# Reading a minibinder's interface with a sulfur carrier protein

The target is the molybdopterin synthase sulfur carrier subunit from unclassified Nitrososphaerota, or possibly one domain of it: MTLKVRTFAILREIVGKGQMTLELPRQNEGTTVADLRRRILELYPEIPARKIPFGIAVNAKIVDDKSIINDFDEIALLPPISGG

The starting design is a 93-residue minibinder: MTEKEKRIFEYLLEQVEKLQGLSEEEAREELRELIRELGEFIEENGSNDELDRAYIMLIVIANGAPDLLGYIPAEELKDQINVLIKFLKKVLQ

In silico complex, binder last:
């Protein structure tokens, strides 16, 4: 499964770019936003180490971790507003 | 800011001000179109802190979600749109 992931603010700094392509294994019951979140935290251990929270939008829709994702969905990682 | 950035912020302000006269459903549909258009601009031209903030604010407002991210400290759609208008005007100042 191939996803286009947009990053912003602190997440763009950690990832090193504002957009990336991310590969996920397909699941028989459907690949979820939780699977995506887990993969991001594995790839970028600084995120959990610094306790940086973020929301996830799929095709501009804010979703929960149970939501199903599909090939070529556009993902936005939504960090909290920075204090400056 | 670049001239292209100024023009996209002017465009966003113009479009967002028009939302005040629309129904809630129509306004959310227009917000989703603006998200797509701004996403294309960022993809072609790169981003910055102001473009990032505008993009995320558009998503939050379009979704009507509680402001868990801190971008839109308002509950009603019309008030949320006004927060975005105020931000865009400040950027263009």
């Amino acid at each position: 499964m191939t996803l286009k992931v947009r990053t912003f603010a602190i997440l763009r700094e950690i990832v090193g770019k504002g957009q990336m392509t991310l590969e996920l294994p397909r699941q028989n019951e459907g690949t979820t936003v939780a699977d995506l979140r887990r993969r991001i935290l594995e790839l970028y251990p600084e995120i959990p180490a610094r306790k940086i929270p973020f929301g996830i939008a799929v095709n501009a829709k804010i979703v929960d971790d149970k939501s199903i994702i599909n090939d070529f969905d556009e993902i936005a990682l939504l960090p909290p507003i920075s204090g400056g | 800011m670049t001239e292209k950035e100024k023009r996209i912020f002017e465009y966003l302000l113009e479009q967002v001000e028009k939302l005040q006269g629309l129904s809630e459903e129509e306004a959310r549909e227009e917000l989703r179109e603006l998200i797509r258009e701004l996403g294309e601009f960022i993809e072609e031209n790169g981003s910055n802190d102001e473009l990032d903030r505008a993009y995320i604010m558009l998503i939050v407002i379009a979704n009507g979600a509680p402001d868990l991210l801190g971008y839109i400290p308002a509950e009603e759609l019309k008030d949320q749109i006004n927060v975005l208008i105020k931000f865009l005007k400040k950027v263009l100042q």

On the target, Phe8, Ala57, Ile62 and Leu78 form a nonpolar surface, with basic Lys4, Arg6 and Arg12 nearby. The site extends to Pro79, Pro80 and Ile81 in the target's tail. The binder meets it with helices 2 and 3 and the following loop.

All structures and binding effects here are computed, and none has been tested experimentally. Each step makes substitutions in the baseline, the best design so far, and is compared with it.

## The helices and the adjoining loop

Step 1. Binder Glu43 forms salt bridges with target Lys4 and Arg6, while binder Ile59 rests against target Ala57, Ile62 and Leu78. What does E43Y/I59T do?

Result: The pair is predicted to impair binding greatly. No reliable binding arrangement emerges, so new contacts cannot be read. Removing a charge and putting a polar group on a nonpolar surface could both contribute.

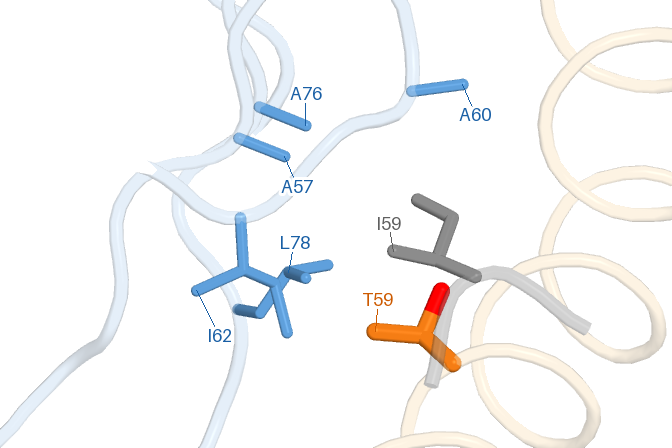
I59T is shown with the old side chain in gray, the new in orange, and target residues including Ala57, Ile62 and Leu78 in blue. Only one of the repeated predictions is pictured each time, with dashes for its possible hydrogen bonds; a bond that most other predictions lack is treated as absent in the text.

Step 2. Binder Ser47 grazes target Arg12. Binder Leu69 lies against target Leu78 and Pro80 and shares a backbone hydrogen bond with target Ile81. How does S47D/L69E fare?

Result: The design is predicted to bind more weakly. Binder Asp47 and Asp49 gain salt bridges to target Arg12, but the glutamate keeps only the Pro80 contact. Loosening the loop may outweigh the added charge pairing.

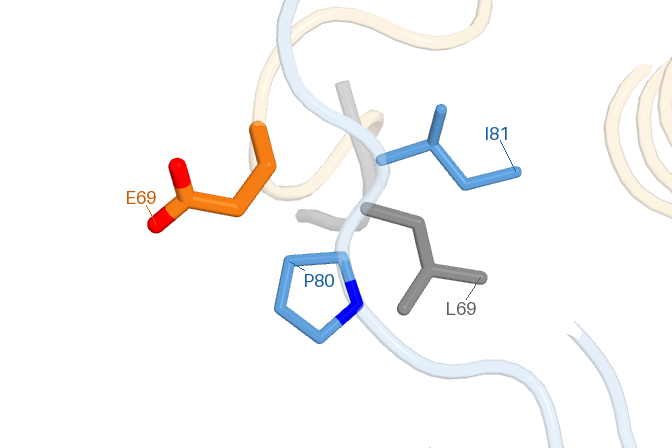
L69E appears near target Pro80 and Ile81, with the old binder overlaid on the new pose.

Step 3. Binder Ile56 touches target Phe8 and Pro79. Binder Tyr71 hydrogen-bonds to the target's Pro79 backbone and leans on its Pro80 and Ile81. What follows from I56T/Y71V?

Result: Much weaker binding is predicted. The threonine touches target Ile81 instead, the valine has no lasting contact, and binder Leu69 loses its backbone bond. The smaller side chains probably leave the tail poorly supported.

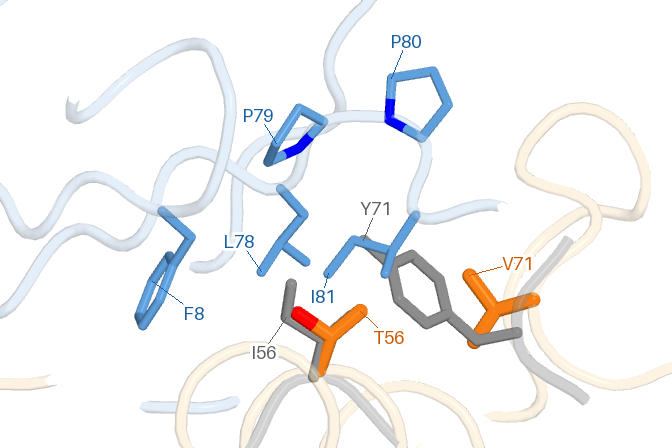
I56T/Y71V is shown with target Phe8 and Leu78 through Ile81.

Step 4. Binder Asp52 touches target Phe8, hydrogen-bonds to the target's Ala9 backbone and pairs with its Arg12. Binder Leu69 holds the target's tail. What about D52N/L69P?

Result: This is predicted to impair binding. The asparagine retains only the Phe8 contact, and the proline shifts to target Pro53. Both the lost charge and proline's lack of a backbone NH are plausible causes.

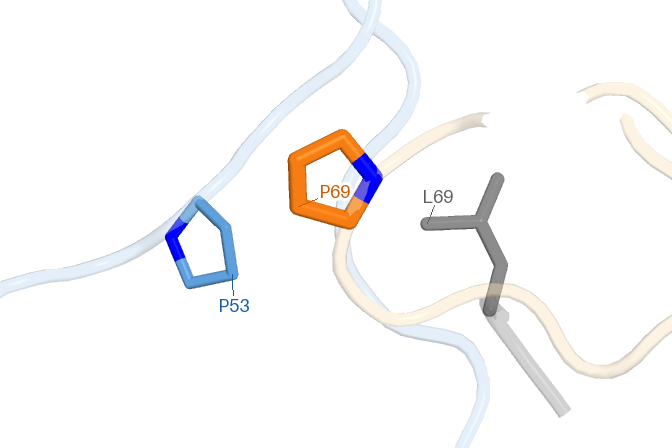
L69P appears beside target Pro53, with the old binder overlaid on the new pose.

Step 5. Binder Asn63 hydrogen-bonds to the backbone of target Ala60 and Ile62 and touches target Lys61 and Ile62. Binder Tyr71 engages target Pro79 through Ile81. How does N63I/Y71S compare?

Result: The design is predicted to bind far more weakly, and its placement is too uncertain to show contacts. Isoleucine's side chain cannot hydrogen-bond and serine lacks tyrosine's reach, so two anchors may be lost.

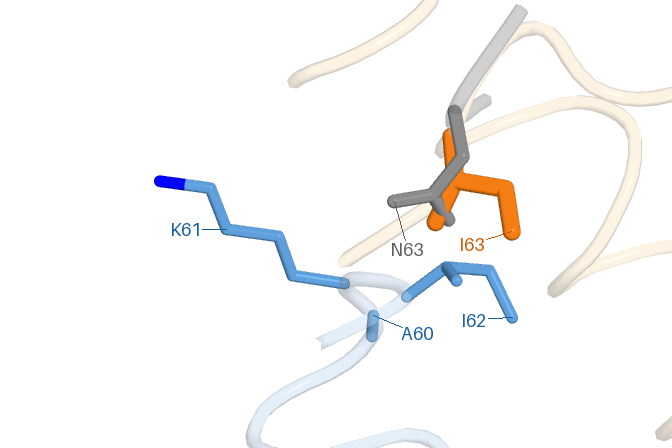
N63I is shown with target Ala60, Lys61 and Ile62.

Step 6. Binder Leu69 contacts target Leu78, Pro80 and Ile81, and binder Gly70 just brushes that isoleucine. What does L69R/G70A do?

Result: It is predicted to impair binding. Neither new residue holds a contact, and binder Asp52 loses its bond to target Ala9. Position 69 seems to prefer leucine's nonpolar shape, although it is never changed alone.

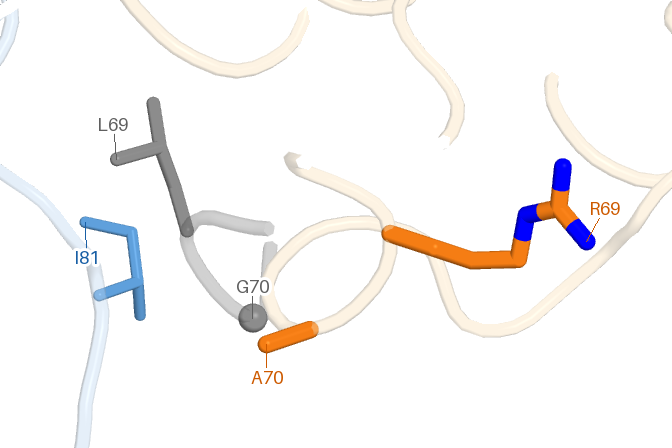
L69R/G70A appears near target Ile81, with the old binder overlaid on the new pose.

## The target's basic patch

Step 7. The baseline is still the starting design, whose Glu43 pairs with target Lys4 and Arg6 and whose Tyr55 lies on target Arg6 and Phe8. What happens with E43D/Y55F?

Result: The design is predicted to bind more tightly and becomes the baseline. Both residues keep the same partners, so the contacts do not explain the gain. A shorter acid may sacrifice less flexibility, or the ring may sit better without its hydroxyl.

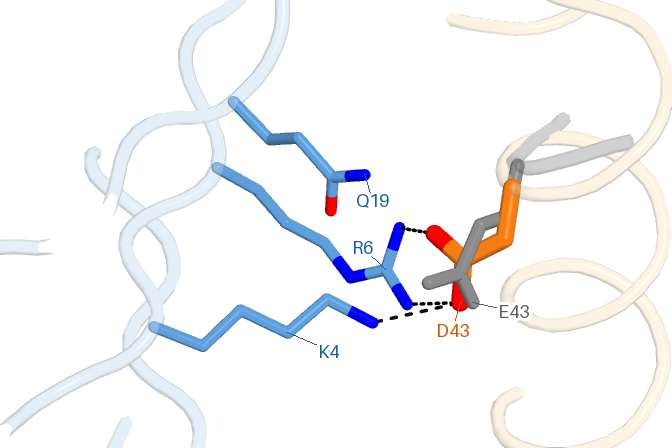
E43D is shown with target Lys4, Arg6 and Gln19.

Step 8. Binder Asp43 now bridges target Lys4 and Arg6, and binder Leu69 still holds the tail. How does D43W/L69P fare?

Result: Weaker binding is predicted. The tryptophan touches target Lys4, Gln19 and Met20 and makes a backbone hydrogen bond with Gln19, while the proline again moves to target Pro53. These contacts apparently cannot replace the salt bridges and the hold on the tail.

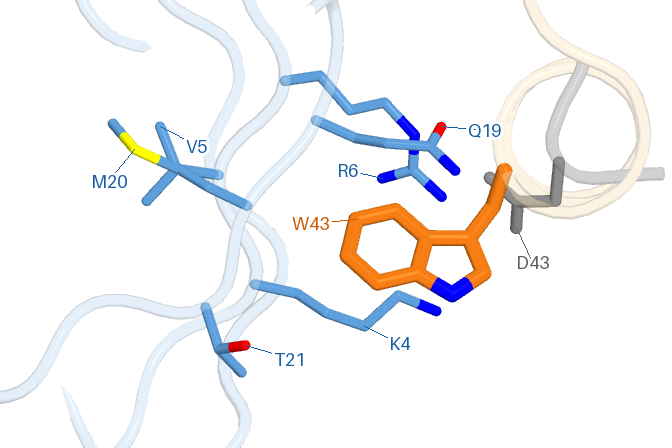
D43W is shown with target Lys4, Arg6, Gln19 and Met20.

## In and around the nonpolar surface

Step 9. Binder Ala62 and Gly64, where helix 3 meets the loop, have no persistent target contacts. What comes of A62K/G64N?

Result: The pair is predicted to improve binding and is carried forward. The lysine hydrogen-bonds to the backbone of target Ala60, which may secure the helix end. The asparagine makes no stable contact, but could influence the loop's shape.

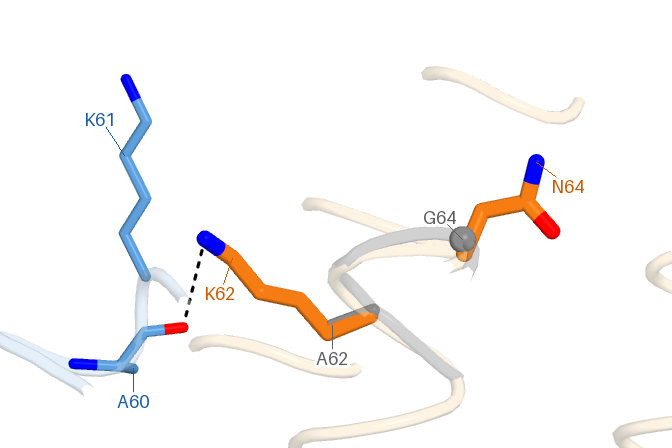
A62K/G64N is shown with target Ala60 and Lys61.

Step 10. Binder Ile42 scarcely reaches target Arg6, and binder Leu68 has no regular target partner. What does I42M/L68F change?

Result: Tighter binding is predicted, and both substitutions join the baseline. The methionine meets target Phe8, and the phenylalanine covers target Ile62 and Leu78. Burying more nonpolar surface probably outweighs the loss of binder Gly39's backbone bond to target Arg6.

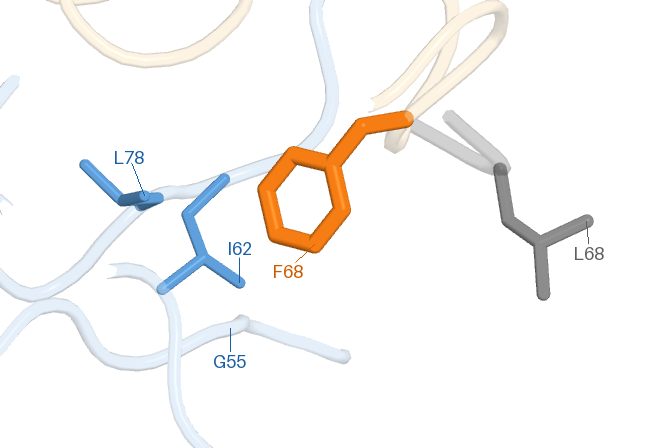
L68F appears with target Gly55, Ile62 and Leu78, with the old binder overlaid on the new pose.

Step 11. Binder Arg32 makes no sustained target contact, while binder Ile59 now sits against target Ile62 and Leu78. How does R32Y/I59V compare?

Result: It is predicted to bind more weakly. The tyrosine reaches target Ala60, but the valine loses target Leu78. Being one carbon smaller, it may leave a gap.

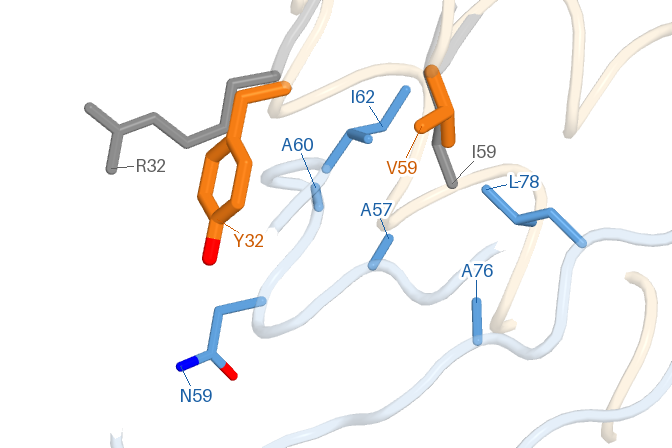
R32Y/I59V is shown with target Ala60, Ile62 and Leu78.

Step 12. Binder Asp49 only skims target Arg12, and binder Ile59 spans target Ile62 and Leu78. What about D49Y/I59V?

Result: This too is predicted to impair binding. The tyrosine touches target Ala9, the valine again misses target Leu78, and binder Leu69 loses its backbone bond, though others form. Suspicion falls on the valine common to both steps, without proof.

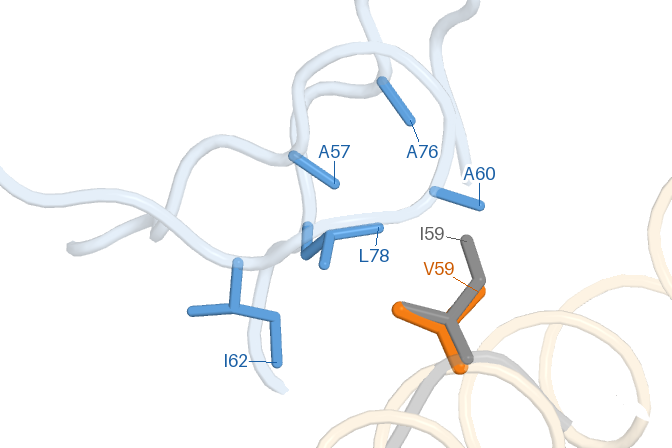
I59V is shown with target Ala57, Ile62 and Leu78.

Step 13. Binder Asp43 pairs with target Lys4 and Arg6, and binder Phe68 covers target Ile62 and Leu78. What follows from D43T/F68Y?

Result: The design is predicted to bind much more weakly. The threonine hydrogen-bonds to target Arg6 and Gln19, and the tyrosine keeps the ring's contacts while bonding to the target's Gly55 backbone. The new bonds probably fail to repay the loss of both salt bridges and binder Leu69's backbone bond.

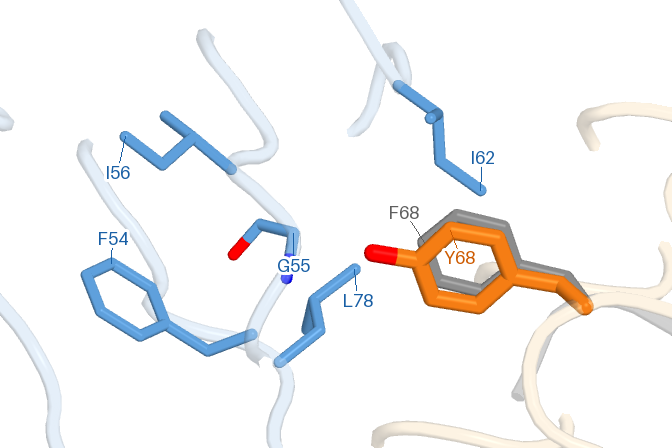
F68Y is shown with target Gly55, Ile62 and Leu78.

## Helix 3 and target Phe8

Step 14. Binder Asn48 lightly touches target Arg12, and binder Phe55 rests on target Arg6 and Phe8. What does N48T/F55E do?

Result: It is predicted to impair binding severely. The threonine remains peripheral. The glutamate forms a salt bridge with target Arg6 and still touches Phe8, while binder Ile35 loses target Ala60. A charge beside the target's ring is probably costly to strip of water.

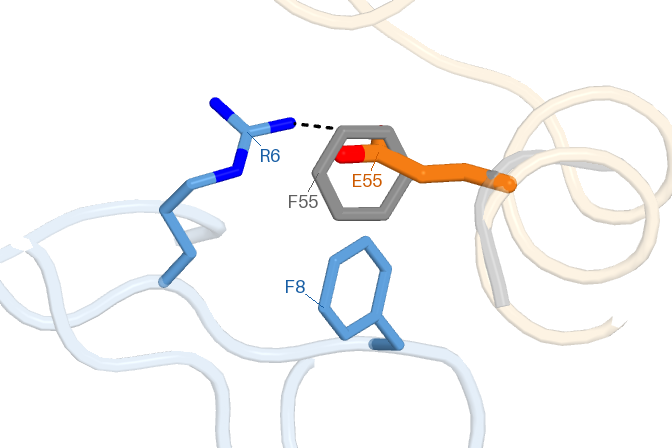
F55E is shown with target Arg6 and Phe8.

Step 15. Binder Phe55 contacts target Arg6 and Phe8, while binder Val60 grazes target Ile62. How does F55L/V60A fare?

Result: Far weaker binding is predicted. The leucine keeps only target Phe8, the alanine has no lasting contact, and binder Leu69 loses its backbone bond. With step 14, this suggests that position 55 needs a broad, flat ring, though V60A may contribute.

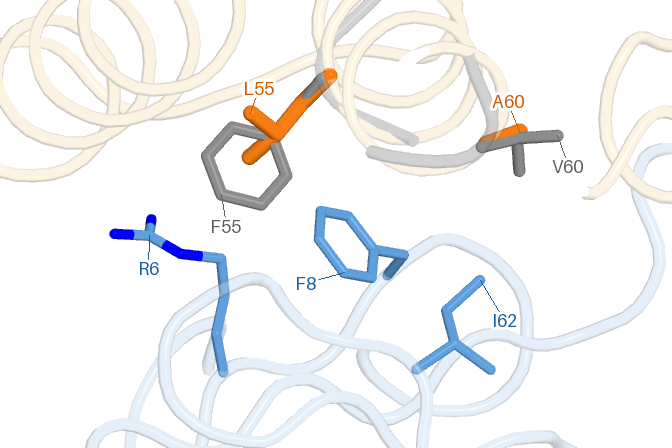
F55L/V60A is shown with target Arg6, Phe8 and Ile62.

Step 16. Binder Ser47 brushes target Arg12, and binder Ile56 now lies against target Phe8 and Leu78. What happens with S47D/I56M?

Result: The pair is predicted to impair binding greatly. The aspartate forms a salt bridge with target Arg12, but the methionine trades target Leu78 for Pro79, and binder Leu69 again loses its backbone bond. The longer, unbranched side chain may unsettle the tail.

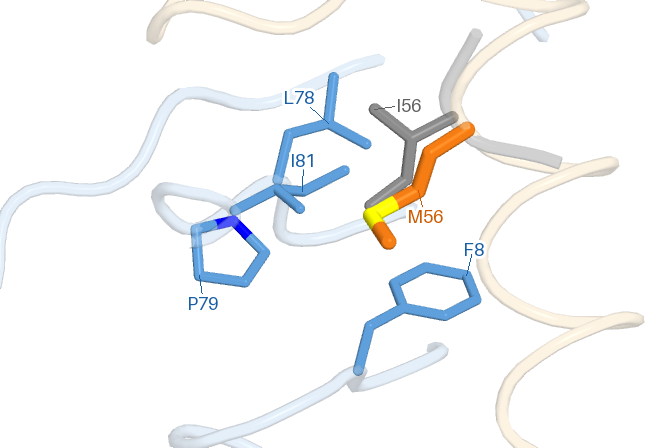
I56M is shown with target Phe8, Leu78, Pro79 and Ile81.

## The whole interface

The best design, from step 10, carries I42M/E43D/Y55F/A62K/G64N/L68F and is predicted to bind much more tightly than the start, with a confidently modelled interface: MTEKEKRIFEYLLEQVEKLQGLSEEEAREELRELIRELGEFMDENGSNDELDRAFIMLIVIKNNAPDFLGYIPAEELKDQINVLIKFLKKVLQ

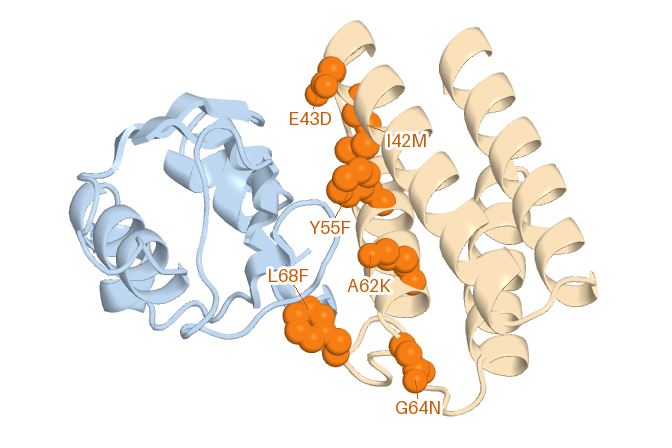
The final complex shows the target in pale blue and the binder in pale orange, with substituted side chains as orange spheres.

Because substitutions come in pairs, preferences at single positions are inferences. The predictions favor close nonpolar cover of target Phe8, Ile62 and Leu78, using methionine at binder position 42, phenylalanine at 55 and 68, and isoleucine at 56 and 59. Around this core, they favor binder Asp43 and Asp52 facing the basic residues, binder Lys62 and Asn63 bonding to the target's backbone, and binder Leu69 and Tyr71 holding the tail.

They argue against shrinking or charging the core side chains, removing those acids, or disturbing the backbone bond between binder Leu69 and target Ile81, even when a new salt bridge or hydrogen bond appears in exchange.